Engineer: A lone tryptophan sits in the largely helical site on our target, a DUF2007 domain-containing protein from Chloroflexota.

The target sequence is: MSWTYLITAPDQLIAEMWSELLSSYGVRARVRAGDTQSFLGVSAYPCRILVDEDDVDRAQELMKSELGVEFSDEP

The starting antibody Fv is: VH: EVQLVQSGAEVKKPGESLKISCKGSGYDFRFALIGWVRQMPGKGLEWMGMIRVSRDKTYYSEKFKVQVTISADKSISTAYLQWSSLKASDTAMYYCARRDLSGTLSLDYWGQGTLVTVSS VL: DIVMTQTPLSLSVTPGQPASISCRSSQSLVNSLGNSRLHWYLQKPGQSPQLLIYEASNRFSGVPDRFSGSGSGTDFTLKISRVEAEDVGVYYCMQEFQRPYTFGQGTKVEIK

The two are predicted to dock like this:
């Protein structure tokens, strides 16, 4: 089991709710606060969501199908 | 299809209690927040607060924190806005709205509104 | 609280002509991901508000492409390229950057 980056949520509330959704479908997720404050000094810290490397594709599909969250596909 | 259906119009006297409802369908009610928005007659929109249904956690605008109680019953997919003692100044239209969790949208679906009239 | 200021408060437009509504916030609305948490709503006469534009510039599903949003940080604009009769109502900007969330005063759009 290897924790792999899935997506960054804009704050802890959103991160927790995304993690709850993933868990409800059997995808274990971890929420990690950012290591440093944003250079812009925003009022909420971004939170990273990590999942098992083997679950990344399934997690992305769930986030898209259930919440409409898009993952960047930049060339 | 996502829908929010609110309880019907209310006519009340000052000092009476009231609980209005907002029933959600077409999505998993646990994985959204329900916000409440007031519109006084002829006025604009005011955000009152919201509830994170999965954790029964409420967030109030300070203006409304002691005036109303926001709650939910997830077993019937329903959020509530409640007054213990109405005042004439509570006369307004009250909307519920879903706060989407995508991180890109906000209040994407709204109830039809509940008109509350409080007259002495 | 973040103050949202809309101008104009009222707008009378000949059908088929463009309209432009300004919204200014008392502080930056850019969140930790670099997105402006500014949304536009339309409340048609006798109806609930409906989402038009989210995050300053993205049209919500089903919103005609004559509606466009622009701006970042503190200054935002909603444009209607050609106003139609169905576009009458009150337009609100709302910030969702910091609780309590706050709306602008509204801009009433009428057909003259």
């Amino acid at each position: 089991m290897s924790w792999t980056y899935l997506i960054t949520a804009p704050d802890q509330l959103i991160a927790e709710m995304w993690s709850e959704l993933l868990s409800s479908y059997g995808v274990r997720a971890r929420v990690r606060a950012g290591d440093t404050q944003s250079f812009l000094g925003v009022s909420a810290y971004p939170c990273r969501i990590l999942v098992d490397e083997d679950d990344v594709d399934r997690a992305q599909e769930l986030m898209k199908s259930e919440l409409g969250v898009e993952f960047s596909d930049e060339p | 299809e996502v829908q929010l259906v609110q309880s019907g119009a209310e006519v009340k006297k000052p000092g009476e209690s009231l609980k209005i409802s907002c029933k959600g369908s077409g999505y998993d009610f646990r994985f959204a927040l329900i916000g409440w928005v007031r519109q006084m007659p002829g006025k604009g929109l005011e955000w009152m607060g919201m509830i994170r249904v999965s954790r029964d956690k409420t967030y109030y605008s300070e203006k409304f924190k002691v005036q109303v109680t926001i709650s939910a019953d997830k077993s019937i997919s329903t959020a509530y806005l409640q007054w213990s003692s109405l005042k004439a100044s509570d006369t307004a239209m009250y909307y519920c709205a879903r706060r989407d969790l995508s991180g890109t949208l906000s209040l994407d679906y709204w109830g039809q509104g509940t008109l509350v009239t409080v007259s002495s | 609280d973040i103050v949202m200021t809309q101008t104009p408060l009222s707008l009378s437009v000949t059908p088929g002509q463009p309209a432009s509504i300004s919204c200014r916030s008392s502080q930056s609305l850019v969140n930790s991901l670099g997105n402006s948490r500014l949304h536009w709503y339309l409340q048609k006469p006798g109806q609930s508000p409906q989402l038009l534009i989210y995050e300053a510039s993205n049209r919500f599903s089903g919103v005609p492409d004559r509606f466009s949003g622009s701006g970042s940080g503190t200054d935002f604009t909603l444009k209607i390229s050609r106003v139609e009769a169905e576009d009458v109502g009150v337009y609100y900007c709302m910030q969702e950057f910091q609780r309590p969330y706050t709306f602008g005063q509204g801009t009433k759009v009428e057909i003259k």

Analyst: Every structure and change in binding here is computed rather than measured. Numbering is sequential along each chain, with H: and L: marking the heavy and light chains and target residues left unprefixed. That tryptophan, W18, hydrogen-bonds to the backbone of H:L101.

Engineer: Do H:D28->N in CDR-H1, with H:D100->S and H:L105->G in CDR-H3, bring stronger binding than the start?

Analyst: Yes, stronger binding is predicted, and this variant becomes the parent sequence. Of the new residues, only H:S100 reaches the target, grazing I14. Elsewhere, H:S102 gains V69, and M17 trades H:L33 and H:R52 for H:F31. Shedding negative charge may suit this acidic site, but no single mutation can take the credit.

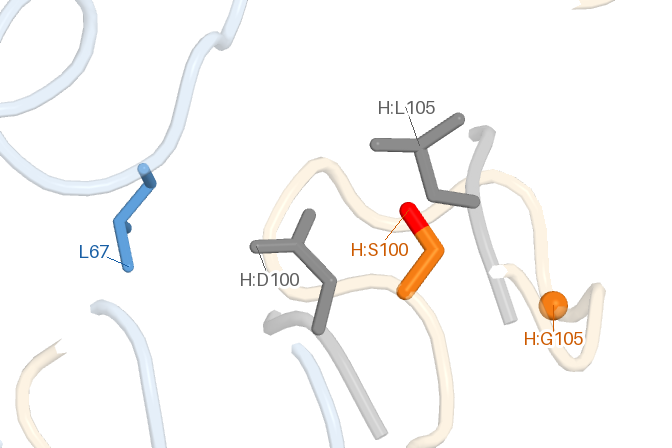
H:D100->S and H:L105->G are shown with L67, with old side chains gray, new ones orange and target residues blue. These views use one predicted model apiece and draw its polar contacts as dashes; the description keeps to bonds found in a majority of the models.

Engineer: How does H:A32->S in CDR-H1 alter the interaction?

Analyst: The predicted interaction is enhanced, and the mutation is kept. Alanine has no lasting contact, whereas serine brushes M17, which now meets H:L33 instead of H:F31 and H:L101. The benefit may come from the loops resettling around that methionine.

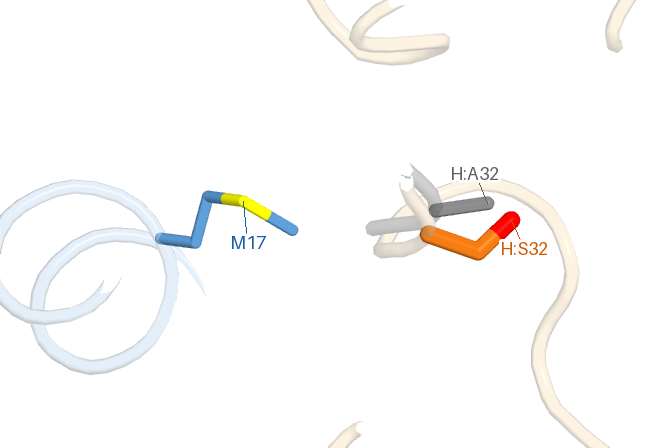
H:A32->S is shown with target M17.

Engineer: Were the binder to carry L:E96->Y in CDR-L3, how would it fare?

Analyst: Far worse than the parent sequence, by prediction. The glutamate lies near the similarly charged D11, while tyrosine makes no stable contact, and H:S102 loses V69. Relieving repulsion should help, so the contacts explain this large drop poorly.

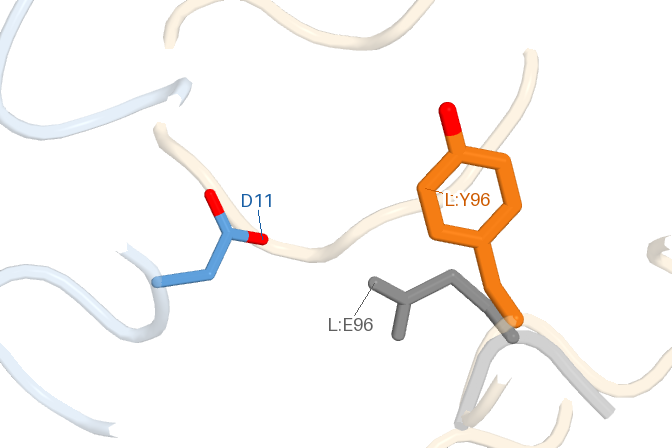
L:E96->Y is shown with target D11.

Engineer: With H:L101->G in CDR-H3, is binding tightened or loosened?

Analyst: Loosened, as modelled, so leucine stays. Glycine keeps the backbone bond to W18 but has no side chain to lay against L67. New contacts from H:N28 to E66 and L:N31 to P46 apparently cannot replace that hydrophobic fit.

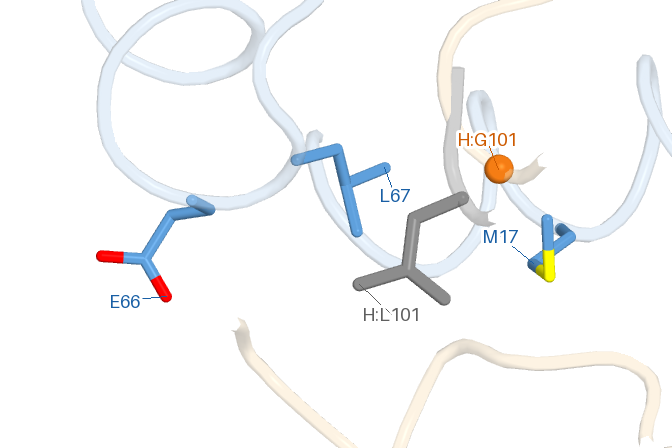
H:L101->G is shown with target M17, E66 and L67.

Engineer: Is the H:R99->P variant, in CDR-H3, likely to gain or lose affinity?

Analyst: It is predicted to gain a great deal, and becomes the parent sequence. Arginine's salt bridge to D11 and contact with I14 disappear, and proline holds no contact itself. However, H:N28 now meets L21, L:S32 meets P46 and L:L33 meets P10. Proline restricts the backbone, so it may favor a loop shape that seats both chains better.

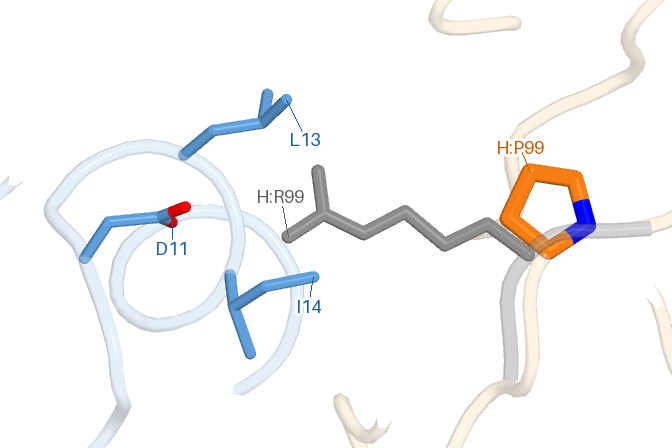
H:R99->P is shown with target D11, L13 and I14.

Engineer: Up, down or flat: binding after H:S102->V in the same loop?

Analyst: Down, in the prediction, so serine stays. Valine keeps V69 and adds G68, but the backbone-to-backbone hydrogen bond with L67 goes, as do the contacts just gained with L21, P46 and P10. Its branched side chain may pull the backbone out of alignment.

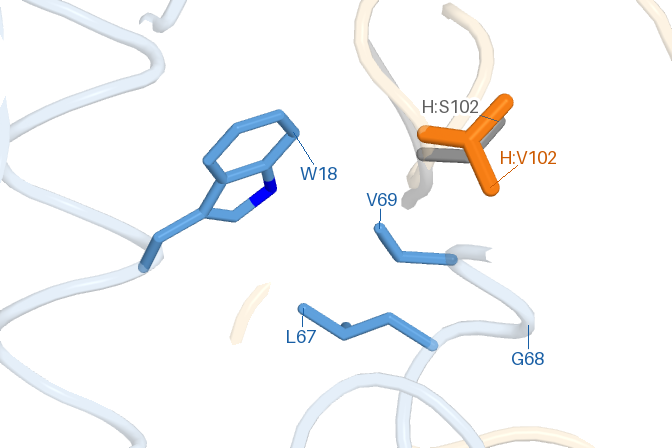
H:S102->V is shown with target W18, L67, G68 and V69.

Engineer: Does L:S32->G in CDR-L1 strengthen binding?

Analyst: No; predicted binding about matches the parent sequence, which is retained. Serine rests against P46 and glycine only skims it, suggesting that this side chain contributes little.

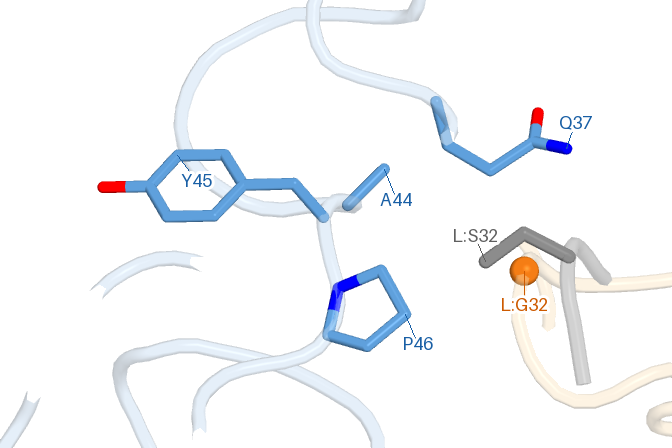
L:S32->G is shown with target Q37, A44, Y45 and P46.

Engineer: How do H:R55->K and H:Y59->R in CDR-H2, together with L:F97->Y in CDR-L3, alter the interaction?

Analyst: The computed interaction is diminished, and none is kept. Lysine preserves the salt bridge to E20, but H:R59 lacks tyrosine's contact with L13, and L:Y97 gives up a faint touch on S43. H:R52 also leaves M17. Uncovering hydrophobic L13 is a plausible cost, though the variant cannot isolate it.

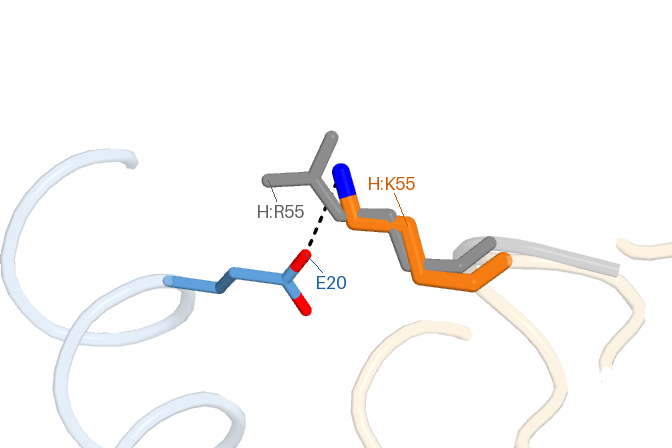
H:R55->K is shown with target E20.

Engineer: Were the present parent sequence to carry L:E96->Y, how would it fare?

Analyst: On par, by prediction, so glutamate stays. Tyrosine again removes the like charge near D11 and forms no stable contact. Only H:R99->P separates this from the earlier large loss, so perhaps the glutamate matters when there is an arginine at H:99 to balance.

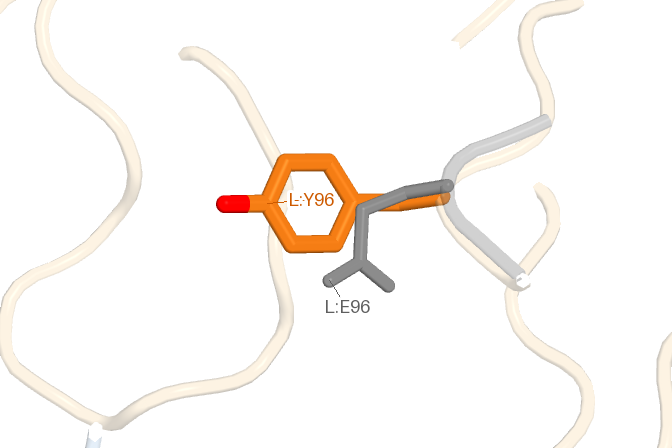
L:E96->Y is shown with no target residue near enough to draw.

Engineer: With H:R30->L in CDR-H1, is binding tightened or loosened?

Analyst: Seemingly neither, as modelled, and the mutation is left out. Neither side chain engages the target steadily, which may be why trading a charge for a hydrophobic group matters little.

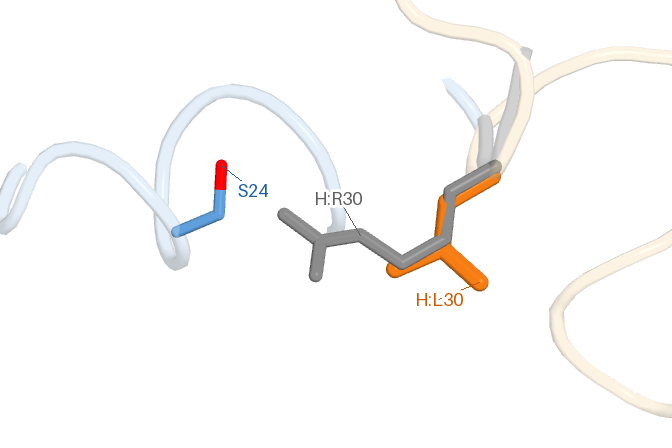
H:R30->L is shown with target S24.

Engineer: Is H:F31->K, next door, likely to gain or lose affinity?

Analyst: It is expected to lose heavily, so phenylalanine stays. The ring lies across E20, L21 and S24, while lysine retains only L21. The H:N28 contact with L21 and the L:L33 contact with P10 also go. Despite the nearby acid, this helix face seems to prefer a broad nonpolar surface to a flexible positive side chain.

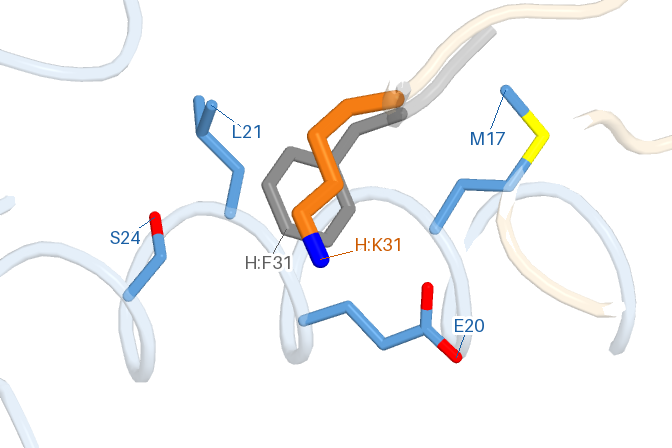
H:F31->K is shown with target M17, E20, L21 and S24.

Engineer: Up, down or flat: binding after H:L101->Y?

Analyst: Sharply down in the prediction, and the variant is dropped. Tyrosine keeps leucine's contacts with W18 and L67, but neighboring H:S102 loses its backbone bond to L67. The larger ring may displace the loop. Taken with the glycine result, this suggests a space suited to leucine's size.

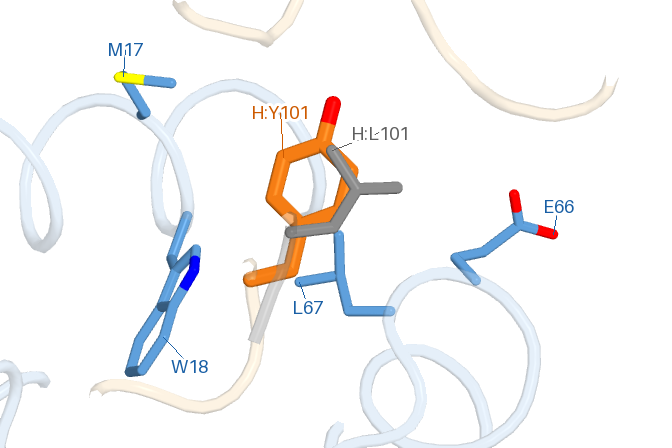
H:L101->Y is shown with target M17, W18, E66 and L67.

Engineer: Does L:R37->Y in CDR-L1 bring stronger binding?

Analyst: No, predicted binding weakens, so arginine stays. It only grazes P10, whereas tyrosine hydrogen-bonds to D11 and the P10 backbone. However, H:L33 and H:R52 both lose L13, and H:N28 loses L21. The new polar bonds may come at the expense of the heavy chain's hydrophobic fit.

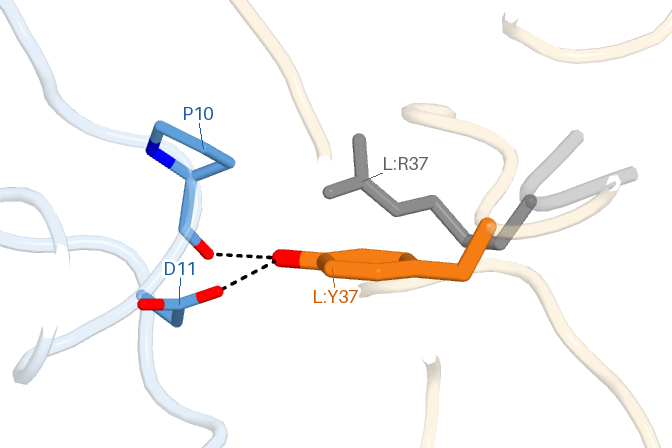
L:R37->Y is shown with target P10 and D11.

Engineer: What do H:L101->V and H:S102->F in CDR-H3, plus L:L33->V in CDR-L1, do to the interaction?

Analyst: The modelled interaction is greatly diminished, and none carries forward. The binder shifts on the target, and the backbone bonds to W18 and L67 vanish. H:V101 only skims W18, L67 and V69, while H:F102 lies against G68 and V69. L:V33 keeps P46 but loses P10. Disturbing CDR-H3 would fit the earlier losses, but no one mutation can be blamed.

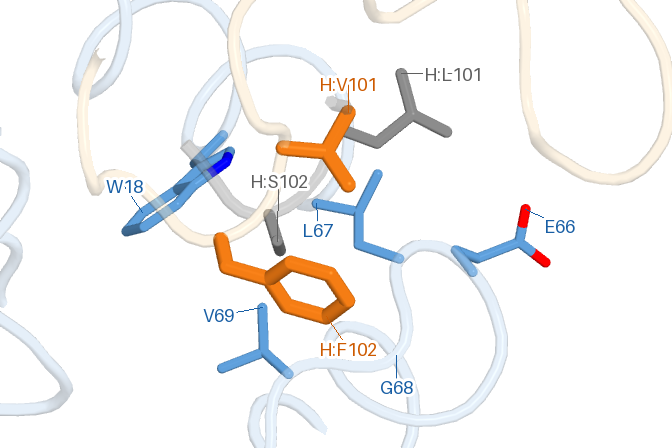
H:L101->V and H:S102->F are shown with target W18, E66, L67, G68 and V69.

Engineer: How would the binder fare with L:F97->I in CDR-L3?

Analyst: It is expected to be on par with the parent sequence, which stands. Phenylalanine's glancing contact with S43 disappears with isoleucine, apparently at little cost.

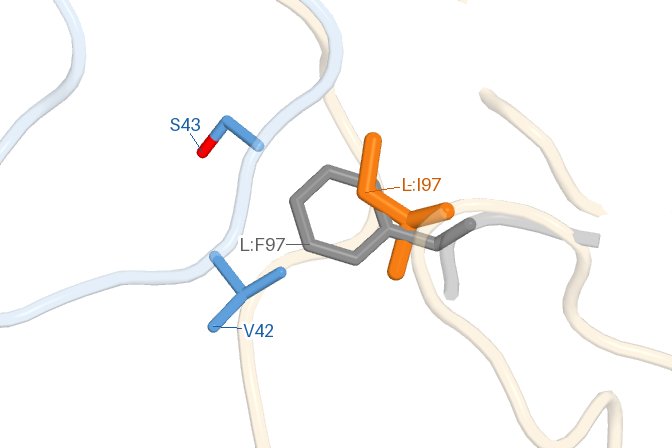
L:F97->I is shown with target V42 and S43.

Engineer: Does H:R52->I in CDR-H2 tighten or loosen binding?

Analyst: It loosens predicted binding, so arginine stays. Isoleucine still meets L13 but loses M17 and the salt bridges to E16 and E20. Arginine probably suits this spot because its long stem covers nonpolar residues while its charged tip reaches the acids.

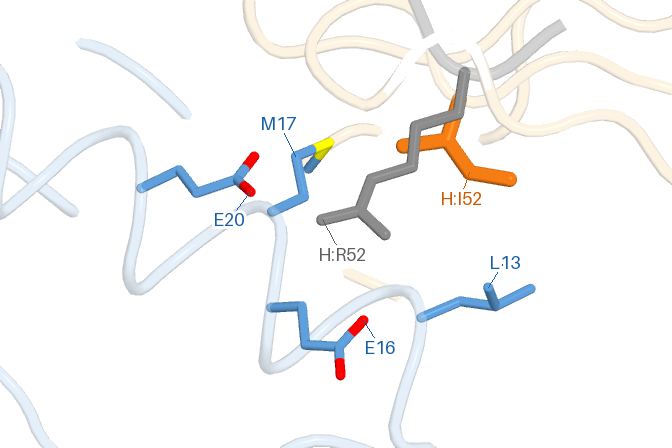
H:R52->I is shown with target L13, E16, M17 and E20.

Engineer: Is H:N28->Y in CDR-H1 likely to gain or lose affinity?

Analyst: It is predicted to lose affinity, so asparagine stays. Tyrosine keeps the contact with L21 and adds Y25, so the contacts do not explain the loss.

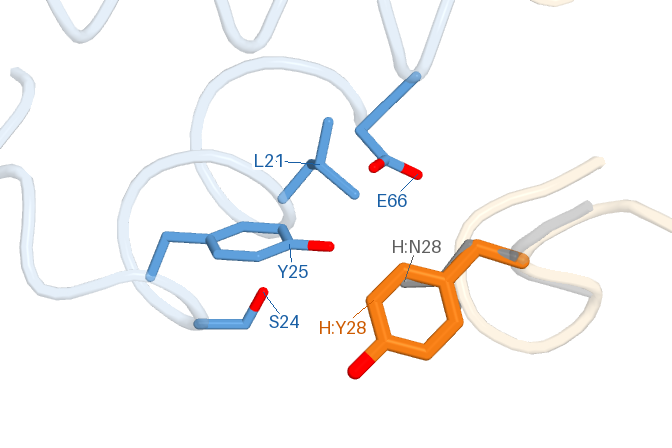
H:N28->Y is shown with target L21, S24, Y25 and E66.

Engineer: Which design comes out best overall?

Analyst: The one carrying H:D28->N, H:A32->S, H:R99->P, H:D100->S and H:L105->G, with the light chain unchanged. It is predicted to bind far better than the start, and its interface is modelled with confidence.

Its sequence is: VH: EVQLVQSGAEVKKPGESLKISCKGSGYNFRFSLIGWVRQMPGKGLEWMGMIRVSRDKTYYSEKFKVQVTISADKSISTAYLQWSSLKASDTAMYYCARPSLSGTGSLDYWGQGTLVTVSS VL: DIVMTQTPLSLSVTPGQPASISCRSSQSLVNSLGNSRLHWYLQKPGQSPQLLIYEASNRFSGVPDRFSGSGSGTDFTLKISRVEAEDVGVYYCMQEFQRPYTFGQGTKVEIK

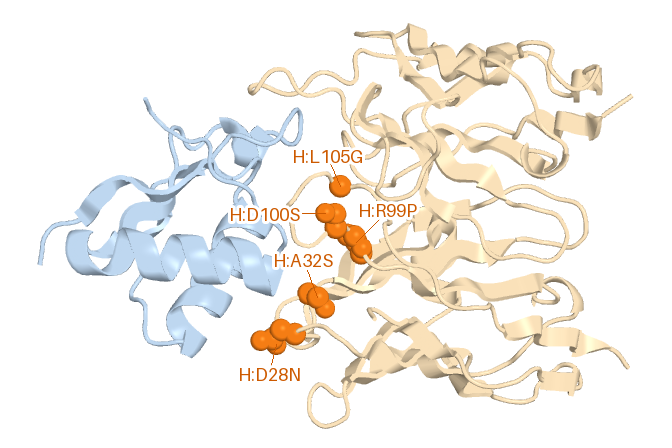
The whole final complex is shown with the target pale blue, the binder pale orange and side chains that differ from the start as orange spheres.

Engineer: What does this target want from a binder?

Analyst: Along the helix, the predictions favor an aromatic ring at H:F31 against E20, L21 and S24, with nonpolar cover from H:L33 over L13 and M17 and from H:Y59 over L13. The acids are met by H:R52, bridging E16 and E20, and by H:R55 and the hydrogen-bonding H:S54 at E20.

In CDR-H3, they favor a medium-sized hydrophobic residue at H:L101 and a small one at H:S102, preserving the backbone bonds to W18 and L67. H:P99 and H:S32 appear to help indirectly, by settling other residues against the target. H:R30, L:S32 and L:F97 each tolerate the single mutation tried.

The predictions argue against lysine at H:31, glycine or tyrosine at H:101, added bulk at H:102, and losing the arginine at H:52. They also disfavor tyrosine at H:28 or L:37, even though it makes new contacts in both places.